# Reshaping an antibody against a barstar-domain protein

The target is a barstar (barnase inhibitor) domain-containing protein from Azonexus hydrophilus.

Target sequence: MADITVDVKKCQKTTDLLHHLGEALNFPDWYGANFDALFDCLCEASEPSCILLSGLANFATRQPQDFAILLEVLHAACAARAEAEAPLTILIDTPAANVAPWPDA

Starting antibody Fv, numbered sequentially along each chain: VH: QVQLVQSGAEVKKPGSSVKVSCKASGYTSKHIGFHWVRQAPGQGLEWMGVIYPYIGRTDYNQRFKGRVTITADESTSTAYMELSSLRSEDTAVYYCARLKPVDHAFAYWGQGTLVTVSS VL: DIVMTQTPLSLSVTPGQPASISCRSSRSLVDSYGYTYLHWYLQKPGQSPQLLIYKLSNRHIGVPDRFSGSGSGTDFTLKISRVEAEDVGVYYCSQSWESPYTFGQGTKLEIK

All structures and effects on binding here are computed rather than measured.

## Heavy-chain G33S + V102I + H104D

In the starting design, our first baseline, the heavy-chain Gly33 backbone hydrogen-bonds to target Gln65. Heavy-chain Val102 rests against target Thr14, Leu18 and Phe35, and both its backbone and heavy-chain His104 bond to target Asp66. The mutant is predicted to bind about as strongly as the baseline, which stays.

The antibody sits differently, however: heavy-chain Ser33 bonds to target Asp36, Ile102 meets target Trp30, and Asp104 grazes target Asn34. A similar outcome can hide a different interface.

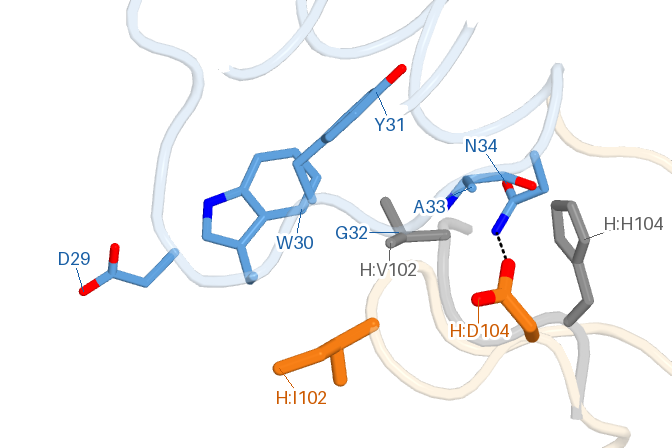
Heavy-chain V102I + H104D near target Trp30 and Asn34, with the old binder laid onto the new pose, old side chains gray, new ones orange and target residues blue. In every panel, a dashed line is a polar contact in that particular model; some don't hold up in repeat predictions, and the text doesn't count them.

## Heavy-chain H31S + light-chain Y33S + S96Y

Heavy-chain His31 lies against target Ala68, Ile69 and Glu72. Light-chain Tyr33 covers target Asp16 and His19 and bonds to Glu23, while light-chain Ser96 grazes target Lys13. When these swaps are modeled, the complex is greatly destabilized.

No reliable pose emerges. Shrinking two rings to serine probably strips packing from both sides of the interface.

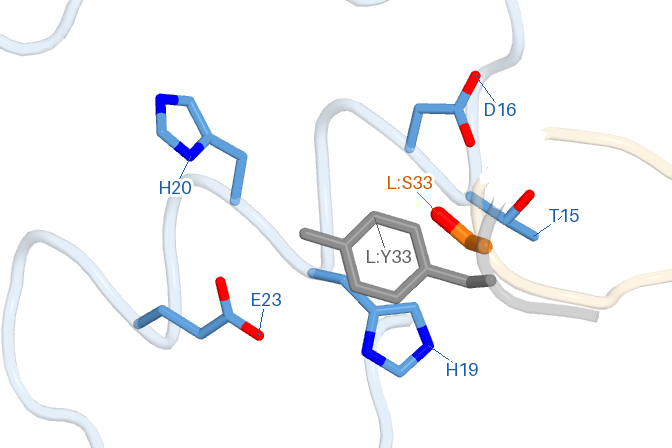
Light-chain Y33S laid onto the baseline pose, near target Asp16, His19 and Glu23.

## Heavy-chain H104Y + light-chain D31Q + Y33R

Each old residue makes a hydrogen bond: heavy-chain His104 to target Asp66, and light-chain Asp31 and Tyr33 to target Thr15 and Glu23, respectively. The mutant likely ranks far below the baseline as a binder.

Its placement is uncertain. Arginine might seem suited to an acidic neighborhood, but charge may be a poor substitute for tyrosine's flat ring.

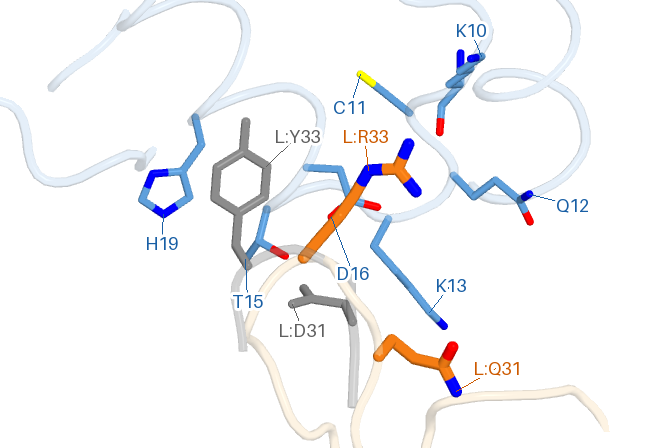
Light-chain D31Q + Y33R laid onto the baseline pose, near target Thr15, Asp16 and His19.

## Heavy-chain I32V + V102I + light-chain Y37H

Heavy-chain Ile32 touches target Gln65, and heavy-chain Val102 meets target Leu18 and Phe35. Light-chain Tyr37 leans on target Lys13 and bonds to Thr15. Per the model, these swaps probably lower affinity sharply.

No dependable structure shows why. The shorter histidine might miss target Thr15, but three swaps together obscure the cause.

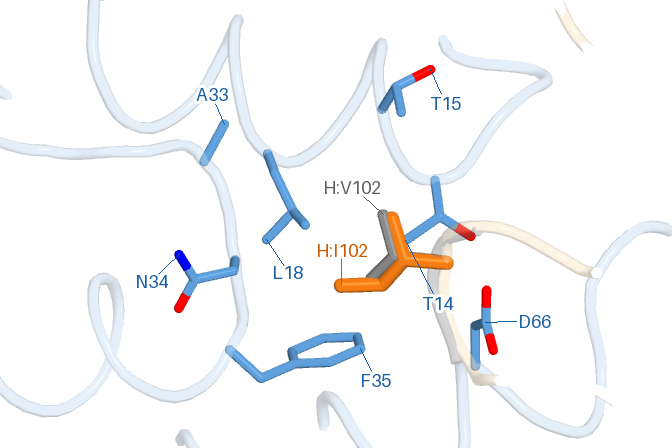
Heavy-chain V102I beside target Thr14, Leu18 and Phe35.

## Heavy-chain S29V + I32Y + light-chain D31Y

Heavy-chain Ser29 skims target Ile69 and Glu72, and heavy-chain Ile32 touches target Gln65. Light-chain Asp31 bonds to target Thr15 but sits near the like charge of target Asp16. The swaps are predicted to leave a much poorer binder than the baseline.

The model cannot settle on a pose. Any relief from charge repulsion may be outweighed by having to fit two bulky tyrosines.

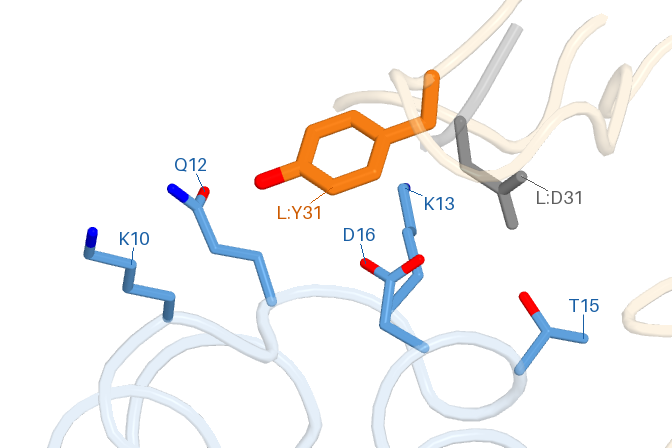
Light-chain D31Y laid onto the baseline pose, near target Lys13, Thr15 and Asp16.

## Heavy-chain V102M + light-chain S32F + Y35F

Heavy-chain Val102 occupies the target's Leu18 and Phe35 patch, while light-chain Ser32 and Tyr35 bond to target Asp16 and His19, respectively. Assessed for binding, the mutant is computed to hold the target far less strongly than the baseline.

Its contacts cannot be assigned. Both phenylalanines lack hydroxyls, so lost hydrogen bonds are a plausible cause.

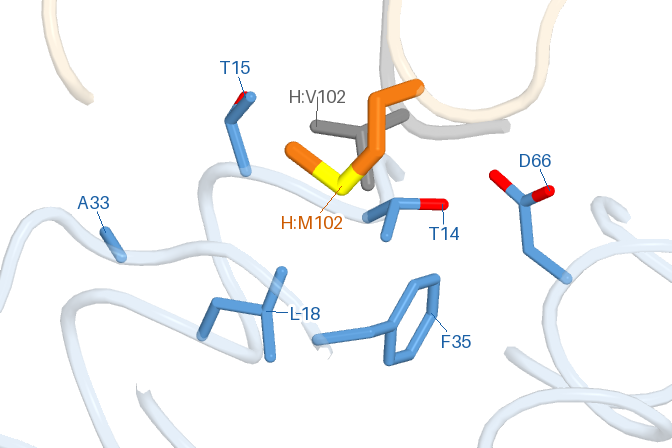
Heavy-chain V102M beside target Leu18, Phe35 and Asp66.

## Heavy-chain R57L + light-chain Y33D + E98D

Heavy-chain Arg57 bonds to the target backbone at Ala60 and Thr61. Light-chain Tyr33 lies across target Asp16, His19 and Glu23, and light-chain Glu98 brushes target Lys13. Modeling the swaps gives a much less stable complex.

No clear binding mode remains. Leucine cannot make arginine's side-chain bonds, and the aspartate replacing tyrosine probably repels the target's acids.

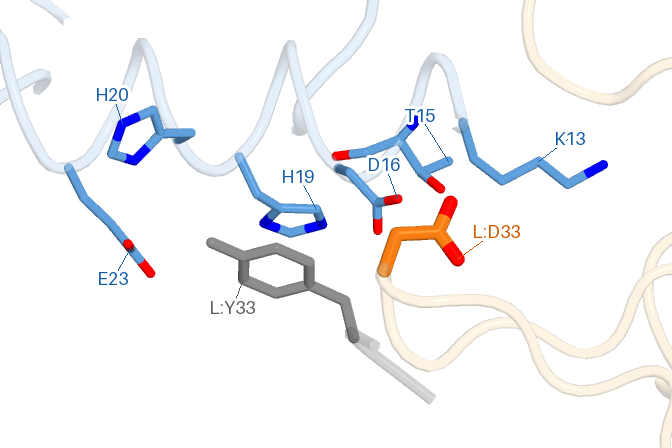
Light-chain Y33D laid onto the baseline pose, near target Asp16, His19 and Glu23.

## Heavy-chain K100E + V102I

Heavy-chain Lys100 only grazes target Gln65, whereas heavy-chain Val102 nestles against target Thr14, Leu18 and Phe35. With these swaps, the antibody likely ranks above the baseline as a binder, and it becomes the new baseline.

Heavy-chain Ile102 keeps valine's contacts and adds target Asn34, while heavy-chain Glu100 stays peripheral. Light-chain Ser96 gains a backbone bond to target Lys13. The extra carbon may fill the patch better, but V102I also appears in two earlier mutants that bring no gain, so K100E may matter too.

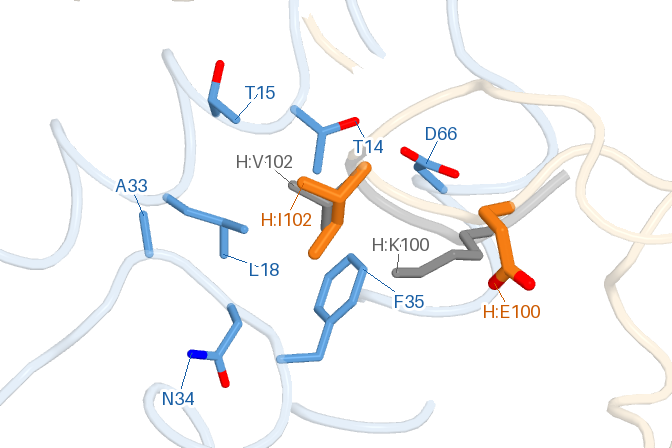
Heavy-chain K100E + V102I with target Leu18, Asn34, Phe35 and Asp66.

## Heavy-chain H31L + light-chain D31K

Heavy-chain His31 now hydrogen-bonds to target Glu72 while resting on Ala68 and Ile69. Light-chain Asp31 bonds to target Thr15 and touches Lys13 and Asp16. The model suggests that the pair cuts affinity severely.

There is no trustworthy pose. Leucine cannot replace histidine's hydrogen bond, and lysine may trade repulsion from target Asp16 for repulsion from target Lys13.

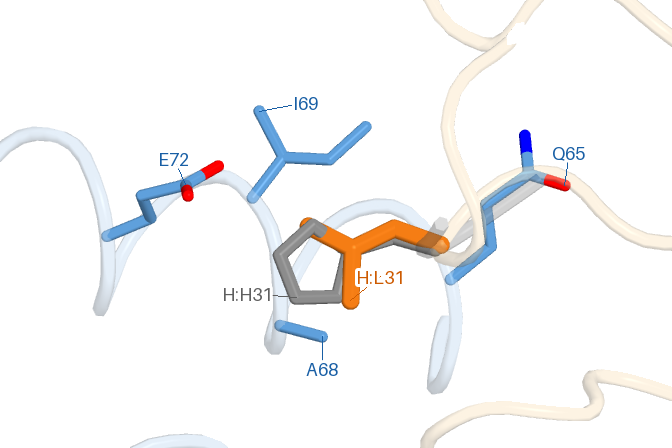
Heavy-chain H31L laid onto the baseline pose, near target Ala68, Ile69 and Glu72.

## Heavy-chain H31F + H104D + A105Y

Heavy-chain His31 and His104 bond to target Glu72 and Asp66, respectively, while heavy-chain Ala105 makes no lasting contact. Against the baseline, the mutant is predicted to be a far poorer binder.

Its geometry is unresolved. Phenylalanine keeps a ring but lacks histidine's nitrogens, which may be what target Glu72 needs.

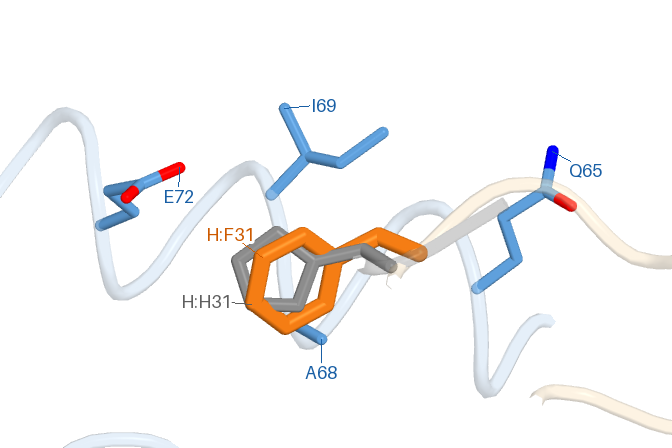
Heavy-chain H31F laid onto the baseline pose, near target Ile69 and Glu72.

## Heavy-chain H104D + A105Y + light-chain S96G

Heavy-chain His104 bonds to target Asp66, heavy-chain Ala105 has no regular target partner, and the light-chain Ser96 backbone bonds to target Lys13. This mutant is predicted to bind more strongly than the baseline, and all three swaps are carried forward.

Heavy-chain Asp104 forms a salt bridge with target Lys13 and bonds to Gln63, apparently offsetting the like charge of target Asp66. Light-chain Gly96 keeps the backbone bond, and heavy-chain Tyr105 makes no lasting contact. New salt bridges also join heavy-chain Lys30 to target Glu72 and light-chain Glu98 to target Arg62. The previous mutant shares both heavy-chain swaps, suggesting that H31F is harmful, S96G is enabling, or both.

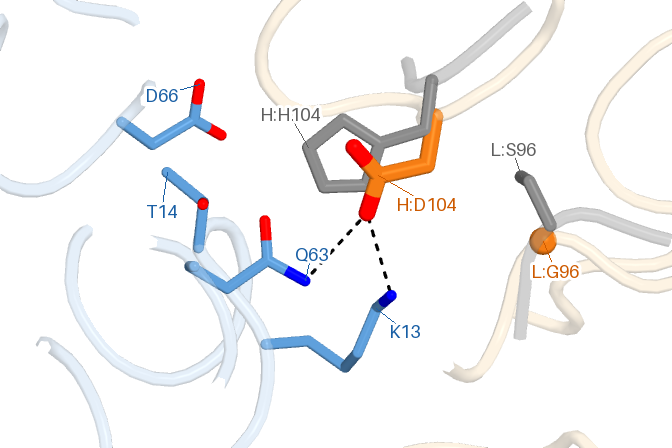
Heavy-chain H104D + light-chain S96G beside target Lys13, Gln63 and Asp66.

## Heavy-chain G33F + Y52R

The heavy-chain Gly33 backbone bonds to target Gln65, and heavy-chain Tyr52 covers target Pro64 and Gln65. With both swaps modeled, the complex is strongly destabilized.

No convincing pose results. Phenylalanine probably crowds a spot where glycine allows close approach, while arginine gives up the aromatic face that suits proline.

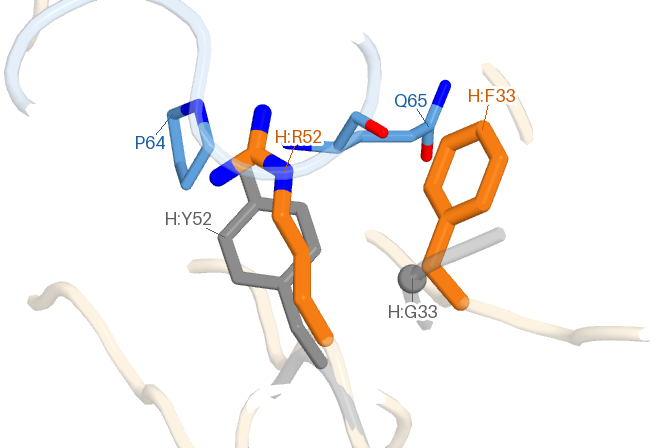
Heavy-chain G33F + Y52R laid onto the baseline pose, near target Pro64 and Gln65.

## Heavy-chain H31L + light-chain S32R

Heavy-chain His31 touches target Ala68 and Ile69 and bonds to Glu72. Light-chain Ser32 holds target Asp16 through both backbone and side chain. The mutant is expected to rank far below the baseline as a binder.

The model cannot place it reliably. Arginine may be too long for serine's close-range role, though H31L, now in two weakened mutants, is also suspect.

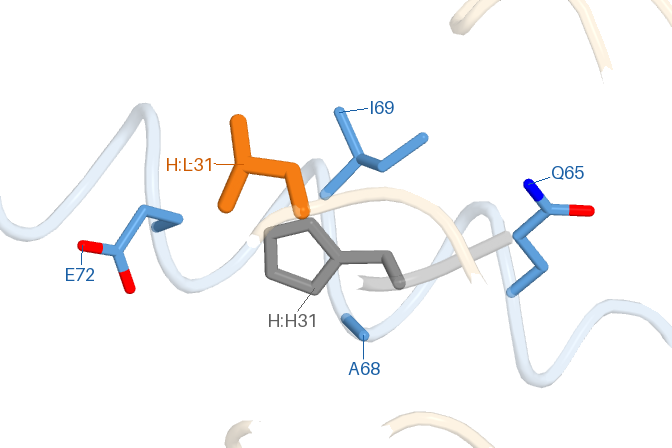
Heavy-chain H31L beside target Ala68, Ile69 and Glu72.

## Heavy-chain L99I + light-chain S32P + Y35F

The heavy-chain Leu99 backbone bonds to target Gln65, while light-chain Ser32 and Tyr35 bond to target Asp16 and His19. According to the model, affinity probably falls steeply.

The pose shifts, and heavy-chain Ile99 loses steady contact. Light-chain Pro32 and Phe35 still touch their partners but no longer hydrogen-bond. Heavy-chain Arg57 also releases target Thr61 and Pro64, and light-chain Asp31 loses its bond to target Thr15. Removing polar anchors seems to loosen both chains.

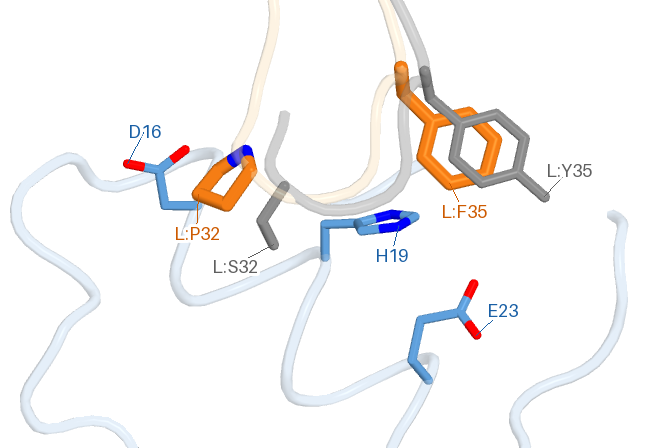
Light-chain S32P + Y35F near target Asp16 and His19, with the old binder laid onto the new pose.

## Heavy-chain R57K + I102H + light-chain Y35F

Heavy-chain Arg57 grips the target backbone at Ala60 and Thr61, heavy-chain Ile102 meets target Leu18 and Phe35, and light-chain Tyr35 bonds to target His19. The swaps are predicted to leave a much weaker binder than the baseline.

In a different pose, heavy-chain Lys57 touches target Glu72, heavy-chain His102 meets target Trp30 and Gly32, and light-chain Phe35 touches target His19 without bonding. Polar histidine may suit the original hydrophobic patch poorly.

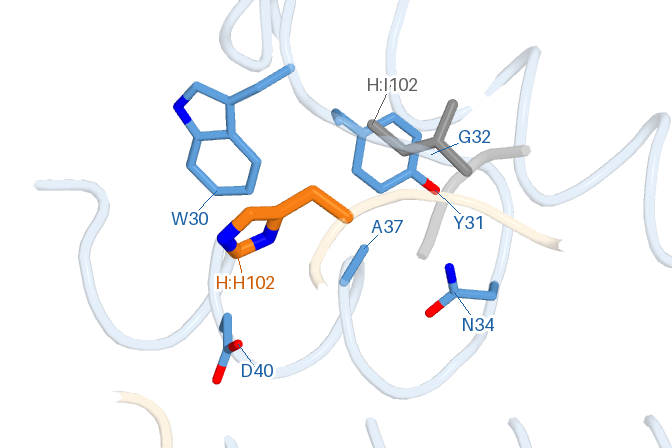
Heavy-chain I102H near target Trp30 and Gly32, with the old binder laid onto the new pose.

## Heavy-chain E100N + light-chain Y33N + W97E

Heavy-chain Glu100 brushes target Gln65, light-chain Tyr33 spans target Asp16, His19 and Glu23, and light-chain Trp97 lies against target Lys13, adding a backbone bond. The mutant's computed binding is far weaker than the baseline's.

The pose changes, with heavy-chain Asn100 grazing target Asn34. Light-chain Glu97 gains a salt bridge to target Lys13, but light-chain Asn33 retains only target His19. The charge pair apparently cannot repay the loss of two aromatic side chains.

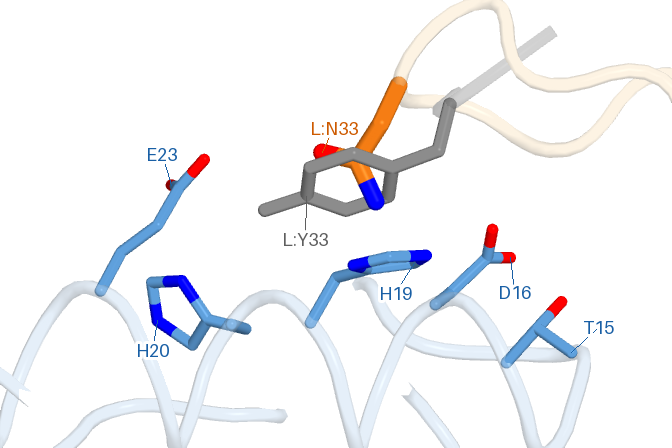
Light-chain Y33N with target Asp16, His19 and Glu23.

## Heavy-chain Y52I + P101G

Heavy-chain Tyr52 rests on target Pro64 and Gln65, and heavy-chain Pro101 on target Ile69. When the pair is modeled, the complex is destabilized.

Heavy-chain Ile52 touches target Gln65 and Ile69, while heavy-chain Gly101 makes no stable contact. Heavy-chain Tyr54 picks up target Glu72, but the heavy-chain Lys30 salt bridge and Arg57's bond to target Thr61 are among the losses. Replacing rigid proline with glycine may also slacken the loop.

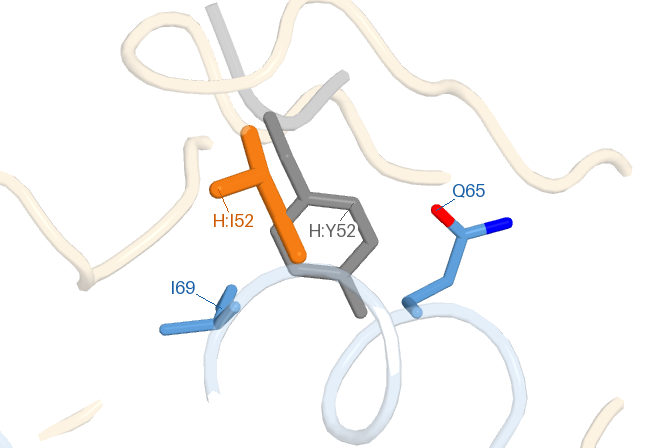
Heavy-chain Y52I near target Gln65 and Ile69, with the old binder laid onto the new pose.

## Heavy-chain I32V + light-chain Y33R + Y35W

Heavy-chain Ile32 touches target Gln65, while light-chain Tyr33 and Tyr35 bond to target Glu23 and His19, respectively. The mutant's predicted binding ranks far below the baseline's.

No firm pose is found. Arginine loses a ring and tryptophan enlarges one, which may spoil the fit along this target helix.

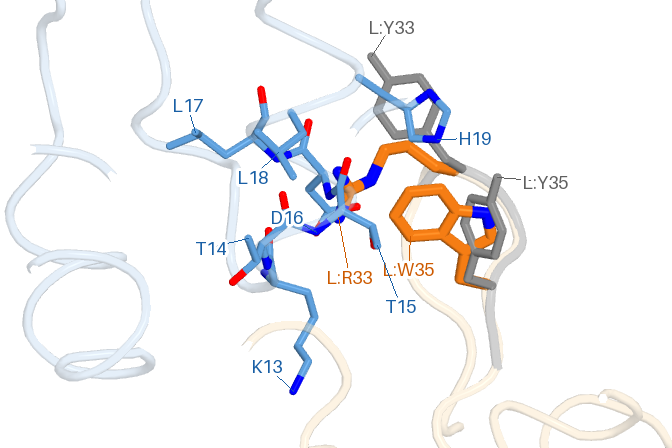
Light-chain Y33R + Y35W laid onto the baseline pose, near target Thr15, Asp16 and His19.

## The resulting design

The best design carries heavy-chain K100E + V102I + H104D + A105Y + light-chain S96G. It is predicted to bind far better than the start, with a confidently modeled interface.

Final sequence: VH: QVQLVQSGAEVKKPGSSVKVSCKASGYTSKHIGFHWVRQAPGQGLEWMGVIYPYIGRTDYNQRFKGRVTITADESTSTAYMELSSLRSEDTAVYYCARLEPIDDYFAYWGQGTLVTVSS VL: DIVMTQTPLSLSVTPGQPASISCRSSRSLVDSYGYTYLHWYLQKPGQSPQLLIYKLSNRHIGVPDRFSGSGSGTDFTLKISRVEAEDVGVYYCSQGWESPYTFGQGTKLEIK

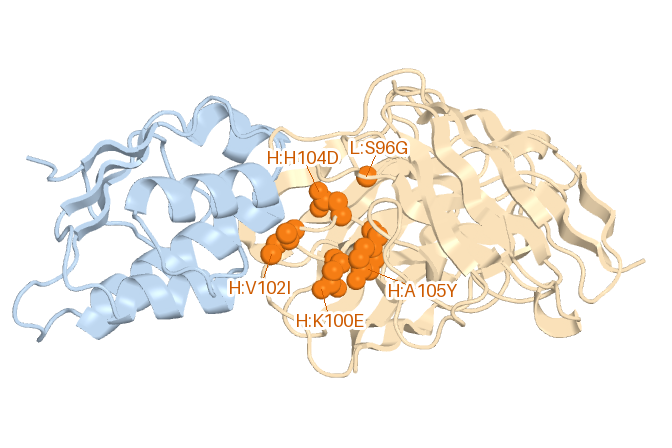
The final complex, with the target pale blue, the binder pale orange and side chains that differ from the start as orange spheres.

## What this target wants

At the center, the predictions favor a branched hydrophobic side chain at heavy-chain 102, with isoleucine against target Leu18 and Phe35. They favor aspartate at heavy-chain 104, facing target Lys13 and Gln63, when accompanied by heavy-chain Tyr105 and light-chain Gly96.

Along the target's Ala60 to Glu72 stretch, they favor keeping heavy-chain His31 as a polar ring, Gly33 for close approach, Tyr52 and Pro101 for packing, and Arg57 for bonds to the backbone. Along target Lys13 to Glu23, they favor aromatic light-chain Tyr33, Tyr35, Tyr37 and Trp97, with short, polar light-chain Asp31 and Ser32.

They disfavor removing hydrogen-bonding groups, enlarging the small residues of the first loop in either chain, and trading rings for charges merely because an opposite charge is near. Since every mutant combines swaps, these preferences for individual positions remain inferences.